# Side-chain edits in a minibinder against adenosylcobinamide kinase

The target was adenosylcobinamide kinase from Oscillospiraceae.

Target sequence: MTLIIGGAYSGKTDFALRKYSLNESEIIDGSDCAEDRIYSCRAIKNFHLFVQKYGIETGTELAERIYLRNPGIVIISNEIGSGIIPMEKQDRLWREETGRACCVIAKHSESVIRMCCGIPVFLKGEQDGD

Starting binder sequence: SLSPEEEEYYYQLVEYYKEQYSEEFQEFRDYLYENGILPRSARELFDLFADFMRENYGIDLPEPPFQ

Modelled complex:
């Protein structure tokens, strides 16, 4: 399992296409897919929007199910609400559930990458010797 | 490894200087890619960029106090 995180427009999808030899058609859109698609896809983008639809209050359990059923998945997610701007209660819950899900995914992943200004920062894997 | 607060601090610091030195940052990205350099933390990324700027442009990137 692989997790790729970063802000909007940080180059996550483009990096995933090149690094994992994916076609755009092999990456499902978490904003516009049926829940069961995540268990059989090569990759998902907009995972934070998938959590918004299907993982509120169940983000940890969702992430464990994904690992159990599709351990090879590449998961691409935005980091939600890291700014100073106040968030509504619903958006705070969404941020928390996405964070919980991504923590479980990161624990099980062989690779965790944070995109910073178009540069992949390998938090886990690739040169993992820590 | 970095604490989450330290990781975020250096992540934000890289973004801050990238905005000021956008053309130089593009050259830096190309340098990392061409040499197969894979940063493992936001601090390492910042340190690499700071060294690149000093060596190639004579520019220092100061680190403000961690907040």
């Amino acid at each position: 399992m692989t997790l790729i995180i970063g802000g909007a427009y940080s180059g996550k999808t483009d990096f995933a296409l090149r690094k994992y030899s994916l076609n755009e058609s092999e990456i499902i859109d978490g904003s516009d897919c049926a829940e069961d698609r995540i268990y059989s896809c090569r990759a998902i983008k907009n995972f934070h929007l998938f959590v918004q639809k299907y993982g509120i209050e169940t983000g940890t359990e969702l992430a464990e199910r994904i690992y159990l059923r599709n351990p090879g998945i590449v998961i691409i997610s935005n980091e939600i609400g890291s700014g100073i701007i106040p968030m509504e209660k619903q958006d705070r819950l969404w941020r928390e559930e996405t964070g919980r899900a991504c923590c479980v995914i990161a624990k099980h992943s062989e690779s965790v990458i944070r995109m910073c200004c178009g540069i992949p920062v390998f938090l886990k894997g690739e040169q993992d010797g820590d | 490894s970095l604490s989450p607060e330290e990781e975020e601090y250096y992540y934000q610091l890289v973004e801050y200087y990238k905005e000021q030195y956008s053309e130089e940052f593009q050259e830096f990205r190309d340098y990392l890619y061409e040499n197969g350099i894979l940063p493992r933390s936001a601090r390492e990324l910042f340190d690499l960029f700071a060294d690149f700027m000093r060596e190639n442009y004579g520019i220092d990137l100061p680190e403000p106090p961690f907040q």

All structures and effects on binding described here came from computation, and none was measured in an experiment.

Step 1. In the starting binder, the first template, Tyr11 to Asp and Glu15 to Leu in helix 1 were combined with Phe25 to Trp in helix 2. Computed binding stayed about level, and the edits were dropped. Tyr11 had lain against the target's Arg114, Met115 and Cys116 and hydrogen-bonded to the Met115 backbone. Asp11 exchanged all this for a salt bridge to Arg114, while binder Glu8 lost its own bridge to that residue. Leu15 still touched target Cys117, and Trp25 added a hydrogen bond to the Cys117 backbone. Gains and losses may have cancelled.

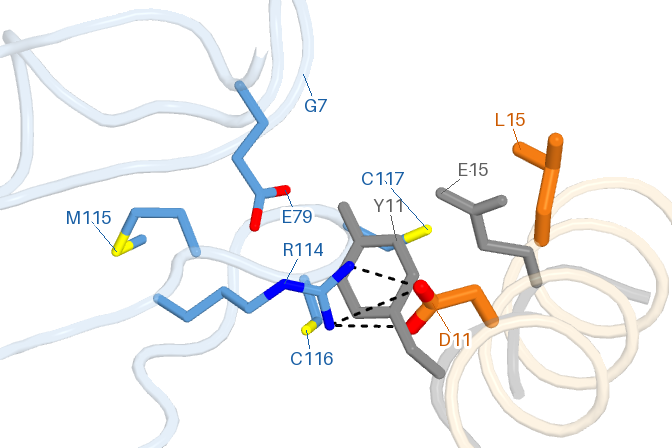
Tyr11 to Asp and Glu15 to Leu near target Arg114, Met115, Cys116 and Cys117, with old side chains gray, new ones orange and target residues blue. Here and below, any dashes link polar atoms that lie close in one sampled model; a bond that most other predictions lack is treated as absent in the text.

Step 2. Glu7 to Asp and Tyr11 to Arg in helix 1, with Leu45 to Val in helix 3, left predicted binding essentially unchanged. Asp7 took over from Glu8 as the salt-bridge partner of target Arg114, while Arg11 brought a like charge close to that arginine. The shorter Val45 reached target Ile119 but no longer Cys116. The template was retained.

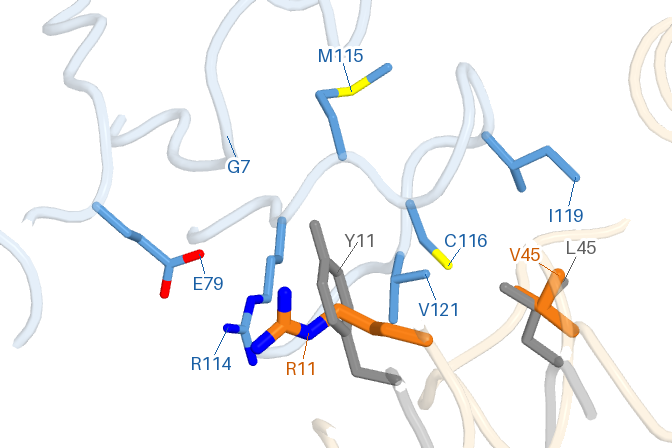
Tyr11 to Arg and Leu45 to Val, with target Arg114, Cys116 and Ile119.

Step 3. With Glu15 to Asp and Lys18 to Ile in helix 1, plus Leu45 to Val, computed binding went down. In the template, Glu15 and Lys18 rested on target Cys117, and Leu45 on Cys116 and Ile119. The variant could not be placed reliably on the target, so its contacts were unknown, and no single edit could be blamed.

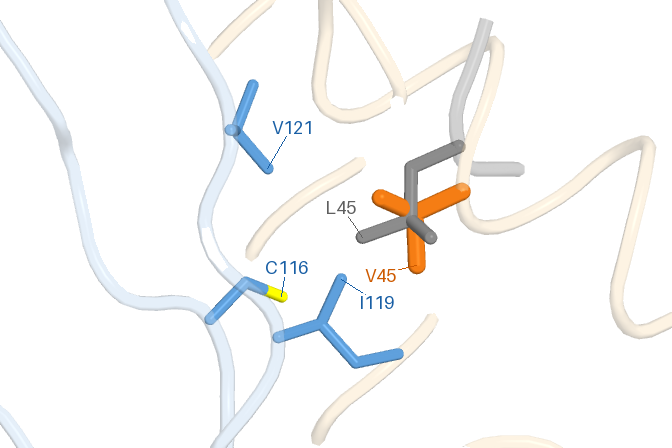
Leu45 to Val beside target Cys116, Ile119 and Val121.

Step 4. Arg40 to Lys, in the loop before helix 3, gave a binder predicted to bind more weakly. Arg40 had only grazed the target, around Val121 to Leu123 and Gln127 to Gly129, and the variant had no dependable binding mode. Such faint contacts did not explain the loss, although positive charge alone was apparently not enough here.

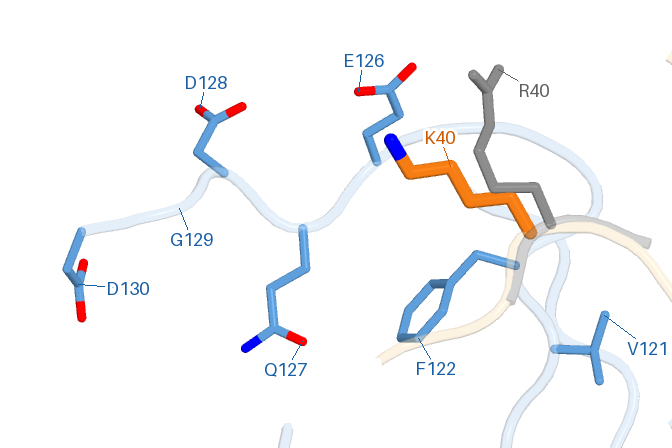
Arg40 to Lys near target Val121, Phe122, Gln127 and Asp128.

Step 5. Tyr11 to Met, Pro39 to Leu and Leu45 to Ala were made together, and computed binding went down sharply. Pro39, in the binder's loop, had touched target Ile119 and shared a backbone hydrogen bond with Phe122, while Tyr11 and Leu45 both met target Cys116. No trustworthy complex emerged for the variant. Disturbing the nonpolar surface in several places at once was a plausible cause.

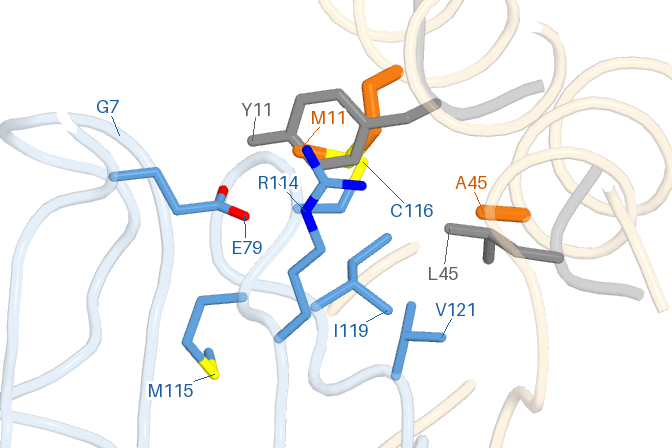
Tyr11 to Met and Leu45 to Ala, with target Arg114, Cys116, Ile119 and Val121.

Step 6. After the single edit Glu7 to Gln, computed binding went up, and the variant became the template. Glu7 had only brushed target Arg114, Val121 and Leu123, and the neutral Gln7 made no lasting contact. Elsewhere, binder Tyr11 lost its hydrogen bond to target Met115, and binder Glu8 came near the like charge of target Glu79. These contacts did not account for the gain. Removing a negative charge from a very acidic helix may have helped.

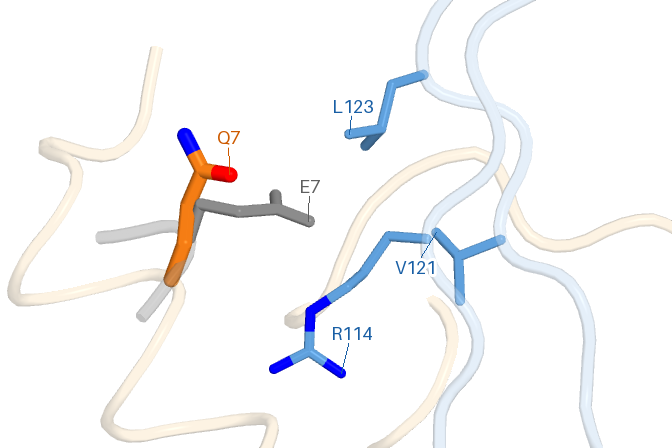
Glu7 to Gln near target Arg114, Val121 and Leu123.

Step 7. A variant carrying Tyr11 to Phe, Lys18 to His and the loop edit Asp60 to Glu was predicted to bind more tightly, and it replaced the template. Phe11, lacking the tyrosine hydroxyl, kept the contacts with target Arg114 and Cys116 and added Val121. His18 settled against target Cys117, which Lys18 had only skimmed in the preceding template. Residue 60 had no stable contact in either form. Binder Gln7 now reached target Leu123, and binder Arg29 recovered a hydrogen bond to the Cys117 backbone seen in the starting design. Closer packing probably contributed, but the edits were not separated.

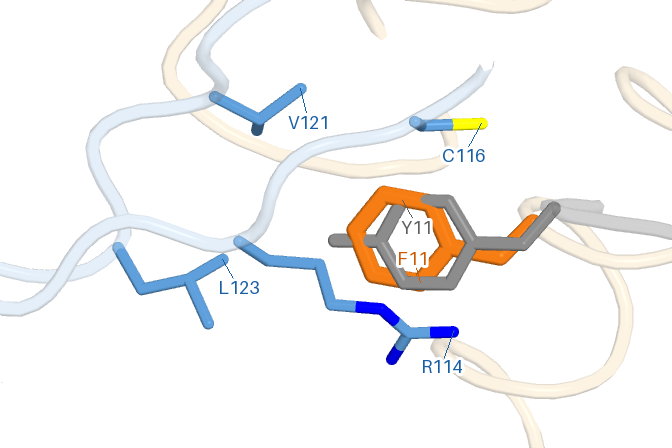
Tyr11 to Phe among target Arg114, Cys116, Val121 and Leu123.

Step 8. Phe11 to Asp, Phe25 to Leu and Arg40 to Lys sent computed binding far down. The edits removed the ring that covered target Arg114, Cys116 and Val121, and the ring on Cys117 and Ile119. They also replaced an arginine that by now hydrogen-bonded to the target backbone at Gly125 and Glu126. The variant's placement was uncertain. Since Asp11 had been tolerated alongside Trp25 in step 1, its effect may have depended on the surrounding residues.

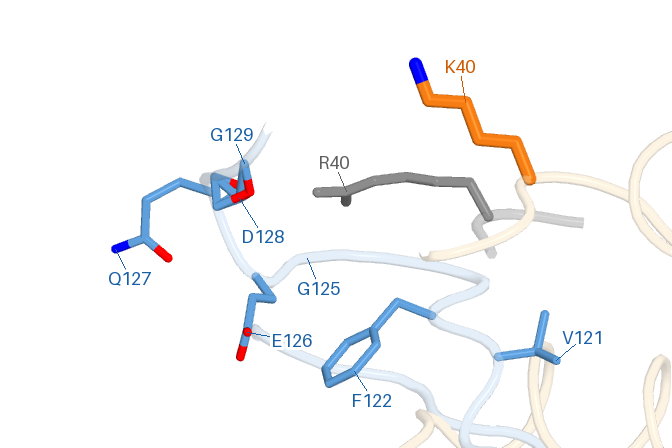
Arg40 to Lys, with the variant laid onto the template's pose, near target Phe122, Gly125 and Glu126.

Step 9. Glu15 to Leu, this time alone, lowered computed binding. Glu15 had lain against target Cys117, whereas the branched leucine hardly reached it. Binder Glu8 was no longer close to target Glu79, but any relief of repulsion did not compensate. A more hydrophobic side chain seemed to offer little when it fitted less closely.

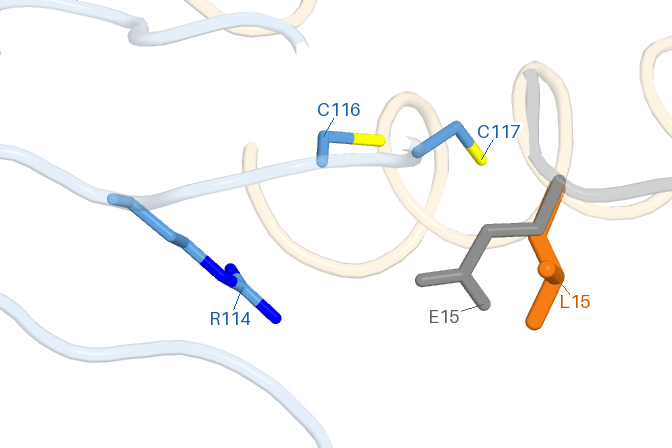
Glu15 to Leu beside target Arg114, Cys116 and Cys117.

Step 10. With Glu15 to Arg, the binder was predicted to bind much more weakly. Arg15 touched target Cys116 in place of Cys117, and the whole binder shifted. Its Tyr10 gained contact with target Ile119 and Val121, but in helix 2 Phe25 lost Cys117 and Phe28 lost Ile119. The longer, oppositely charged side chain appeared to favor an arrangement that covered this patch less well.

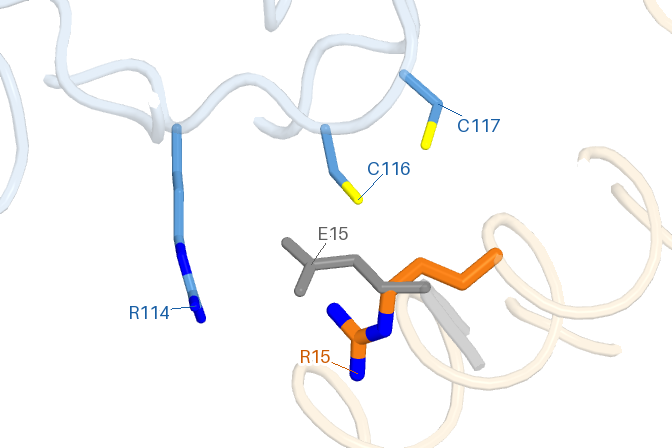
Glu15 to Arg beside target Arg114, Cys116 and Cys117.

Step 11. Pro39 to Val made little difference to computed binding and was not carried forward. Valine kept the contact with target Val121 and the backbone hydrogen bond with Phe122, although it lost Ile119, and binder Leu45 lost target Val121. A bond between main chains does not require a particular side chain, which may explain why another small nonpolar residue served.

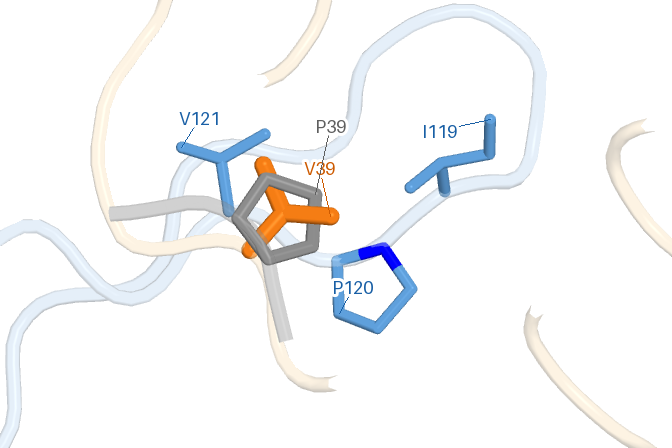
Pro39 to Val next to target Ile119, Pro120 and Val121.

Step 12. The edit Phe11 to Met brought computed binding down. Methionine still met target Arg114 and Cys116 but did not reach Val121. The contacts of binder Gln7 with target Leu123 and of binder Pro39 with Val121 also disappeared. In this template, a broad, rigid ring seemed to span the target's strands better than a flexible chain.

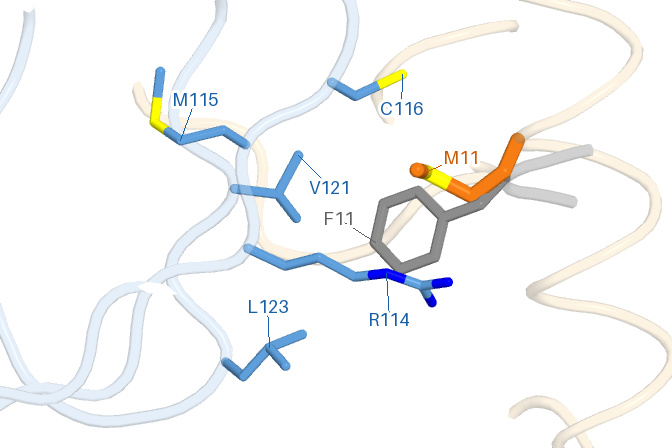
Phe11 to Met among target Arg114, Cys116, Val121 and Leu123.

Step 13. When His18 to Val was joined by Phe25 to Val and Leu32 to Pro in helix 2, predicted binding fell steeply. His18 and Phe25 had covered target Cys117, and Phe25 and Leu32 had covered Ile119. No reliable arrangement was found for the variant. The valines offered less reach and proline could have disrupted the helix, but their separate effects were unknown.

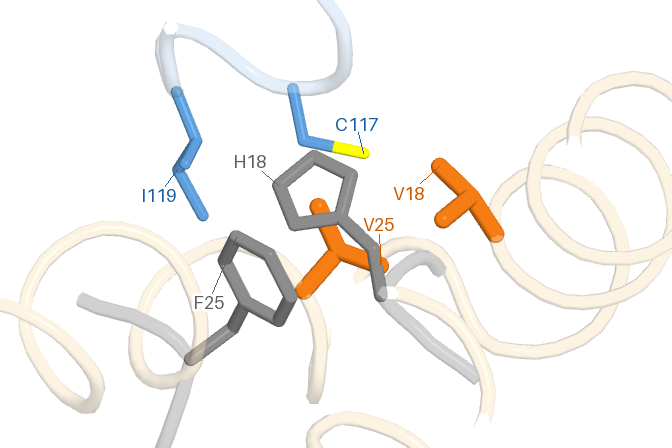
His18 to Val and Phe25 to Val, with target Cys117 and Ile119.

Step 14. Arg29 to Phe, in helix 2, was predicted to weaken binding. The ring preserved the contacts with target Gly118 and Ile119 but could not donate a hydrogen bond to the Cys117 backbone. As no other contact changed, that bond was the likeliest source of the difference.

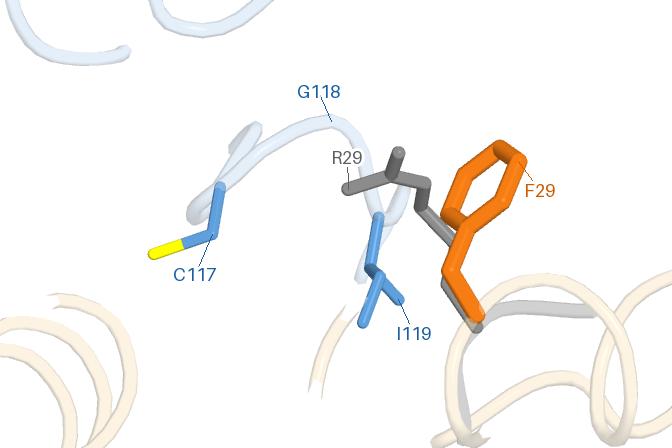
Arg29 to Phe beside target Cys117, Gly118 and Ile119.

Step 15. Glu8 to Lys reversed a charge in helix 1, and computed binding went down a long way. Glu8 had formed a salt bridge with target Arg114 while lying near target Glu79. The lysine variant had no well-defined position on the target. By inference, attraction to Arg114 mattered more than repulsion from Glu79, and lysine would have set one positive charge against another.

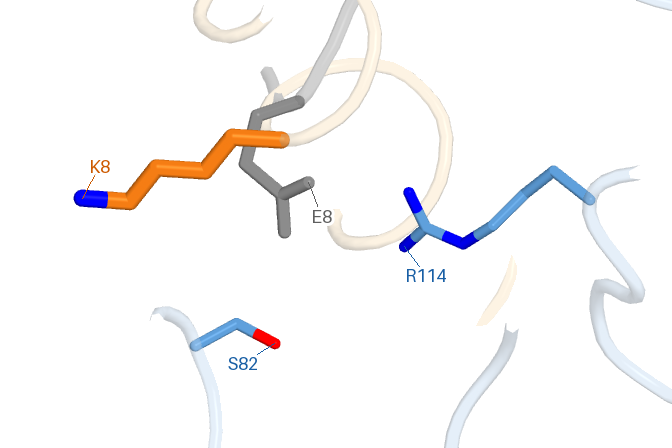
Glu8 to Lys, with the variant laid onto the template's pose, near target Ser82 and Arg114.

Step 16. Phe11 to Arg, Arg29 to Val and Leu45 to Lys produced a variant predicted to bind far more weakly, and its bound geometry remained unresolved. Phe11 and Leu45 had both covered target Cys116 and Val121, where charged groups would probably be costly to bury. Valine could not supply the hydrogen bond from Arg29 to target Cys117. Arg11 had been tolerated in step 2, so the loss could not simply be assigned to it.

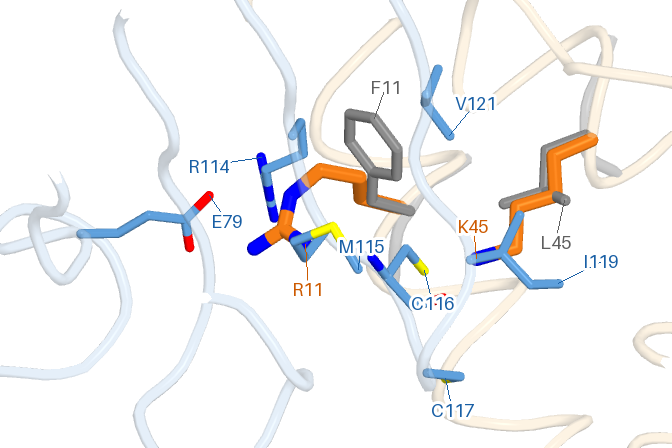
Leu45 to Lys and Phe11 to Arg, with the variant laid onto the template's pose, near target Arg114, Cys116, Ile119 and Val121.

The best design was the template from step 7, carrying Glu7 to Gln, Tyr11 to Phe, Lys18 to His and Asp60 to Glu. It was predicted to bind much more tightly than the starting binder, and its interface was modelled with confidence.

Final binder sequence: SLSPEEQEYYFQLVEYYHEQYSEEFQEFRDYLYENGILPRSARELFDLFADFMRENYGIELPEPPFQ

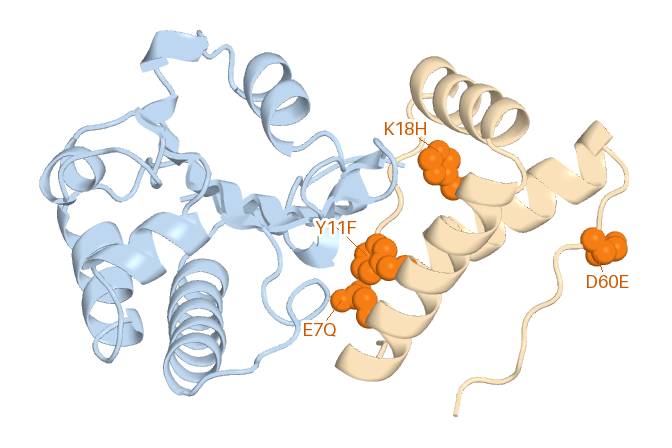
The final complex, with the target pale blue, the binder pale orange and the side chains that differ from the start as orange spheres.

The predictions favored a binder that laid a largely nonpolar face over the target's strands and turn from Arg114 to Leu123. Binder Phe11 spanned target Arg114, Cys116 and Val121 and did better than methionine, with binder Val14 and Leu45 also covering Cys116. Binder Phe25, Phe28, Leu32 and Leu45 surrounded target Ile119, while binder Glu15, His18 and Phe25 enclosed target Cys117. At binder position 39, proline and valine both supported the backbone hydrogen bond to target Phe122.

Around this core, the predictions favored specific polar side chains on the binder: Glu8 to pair with target Arg114, Arg29 to bond to the Cys117 backbone, and Arg40 to reach the backbone of Gly125 and Glu126. Glutamine was preferred to glutamate at position 7. The single edits to avoid were those placing lysine at 8 or 40, methionine at 11, leucine or arginine at 15, or phenylalanine at 29. Combinations that shrank or charged several core residues, one of which also put proline into helix 2, were strongly disfavored.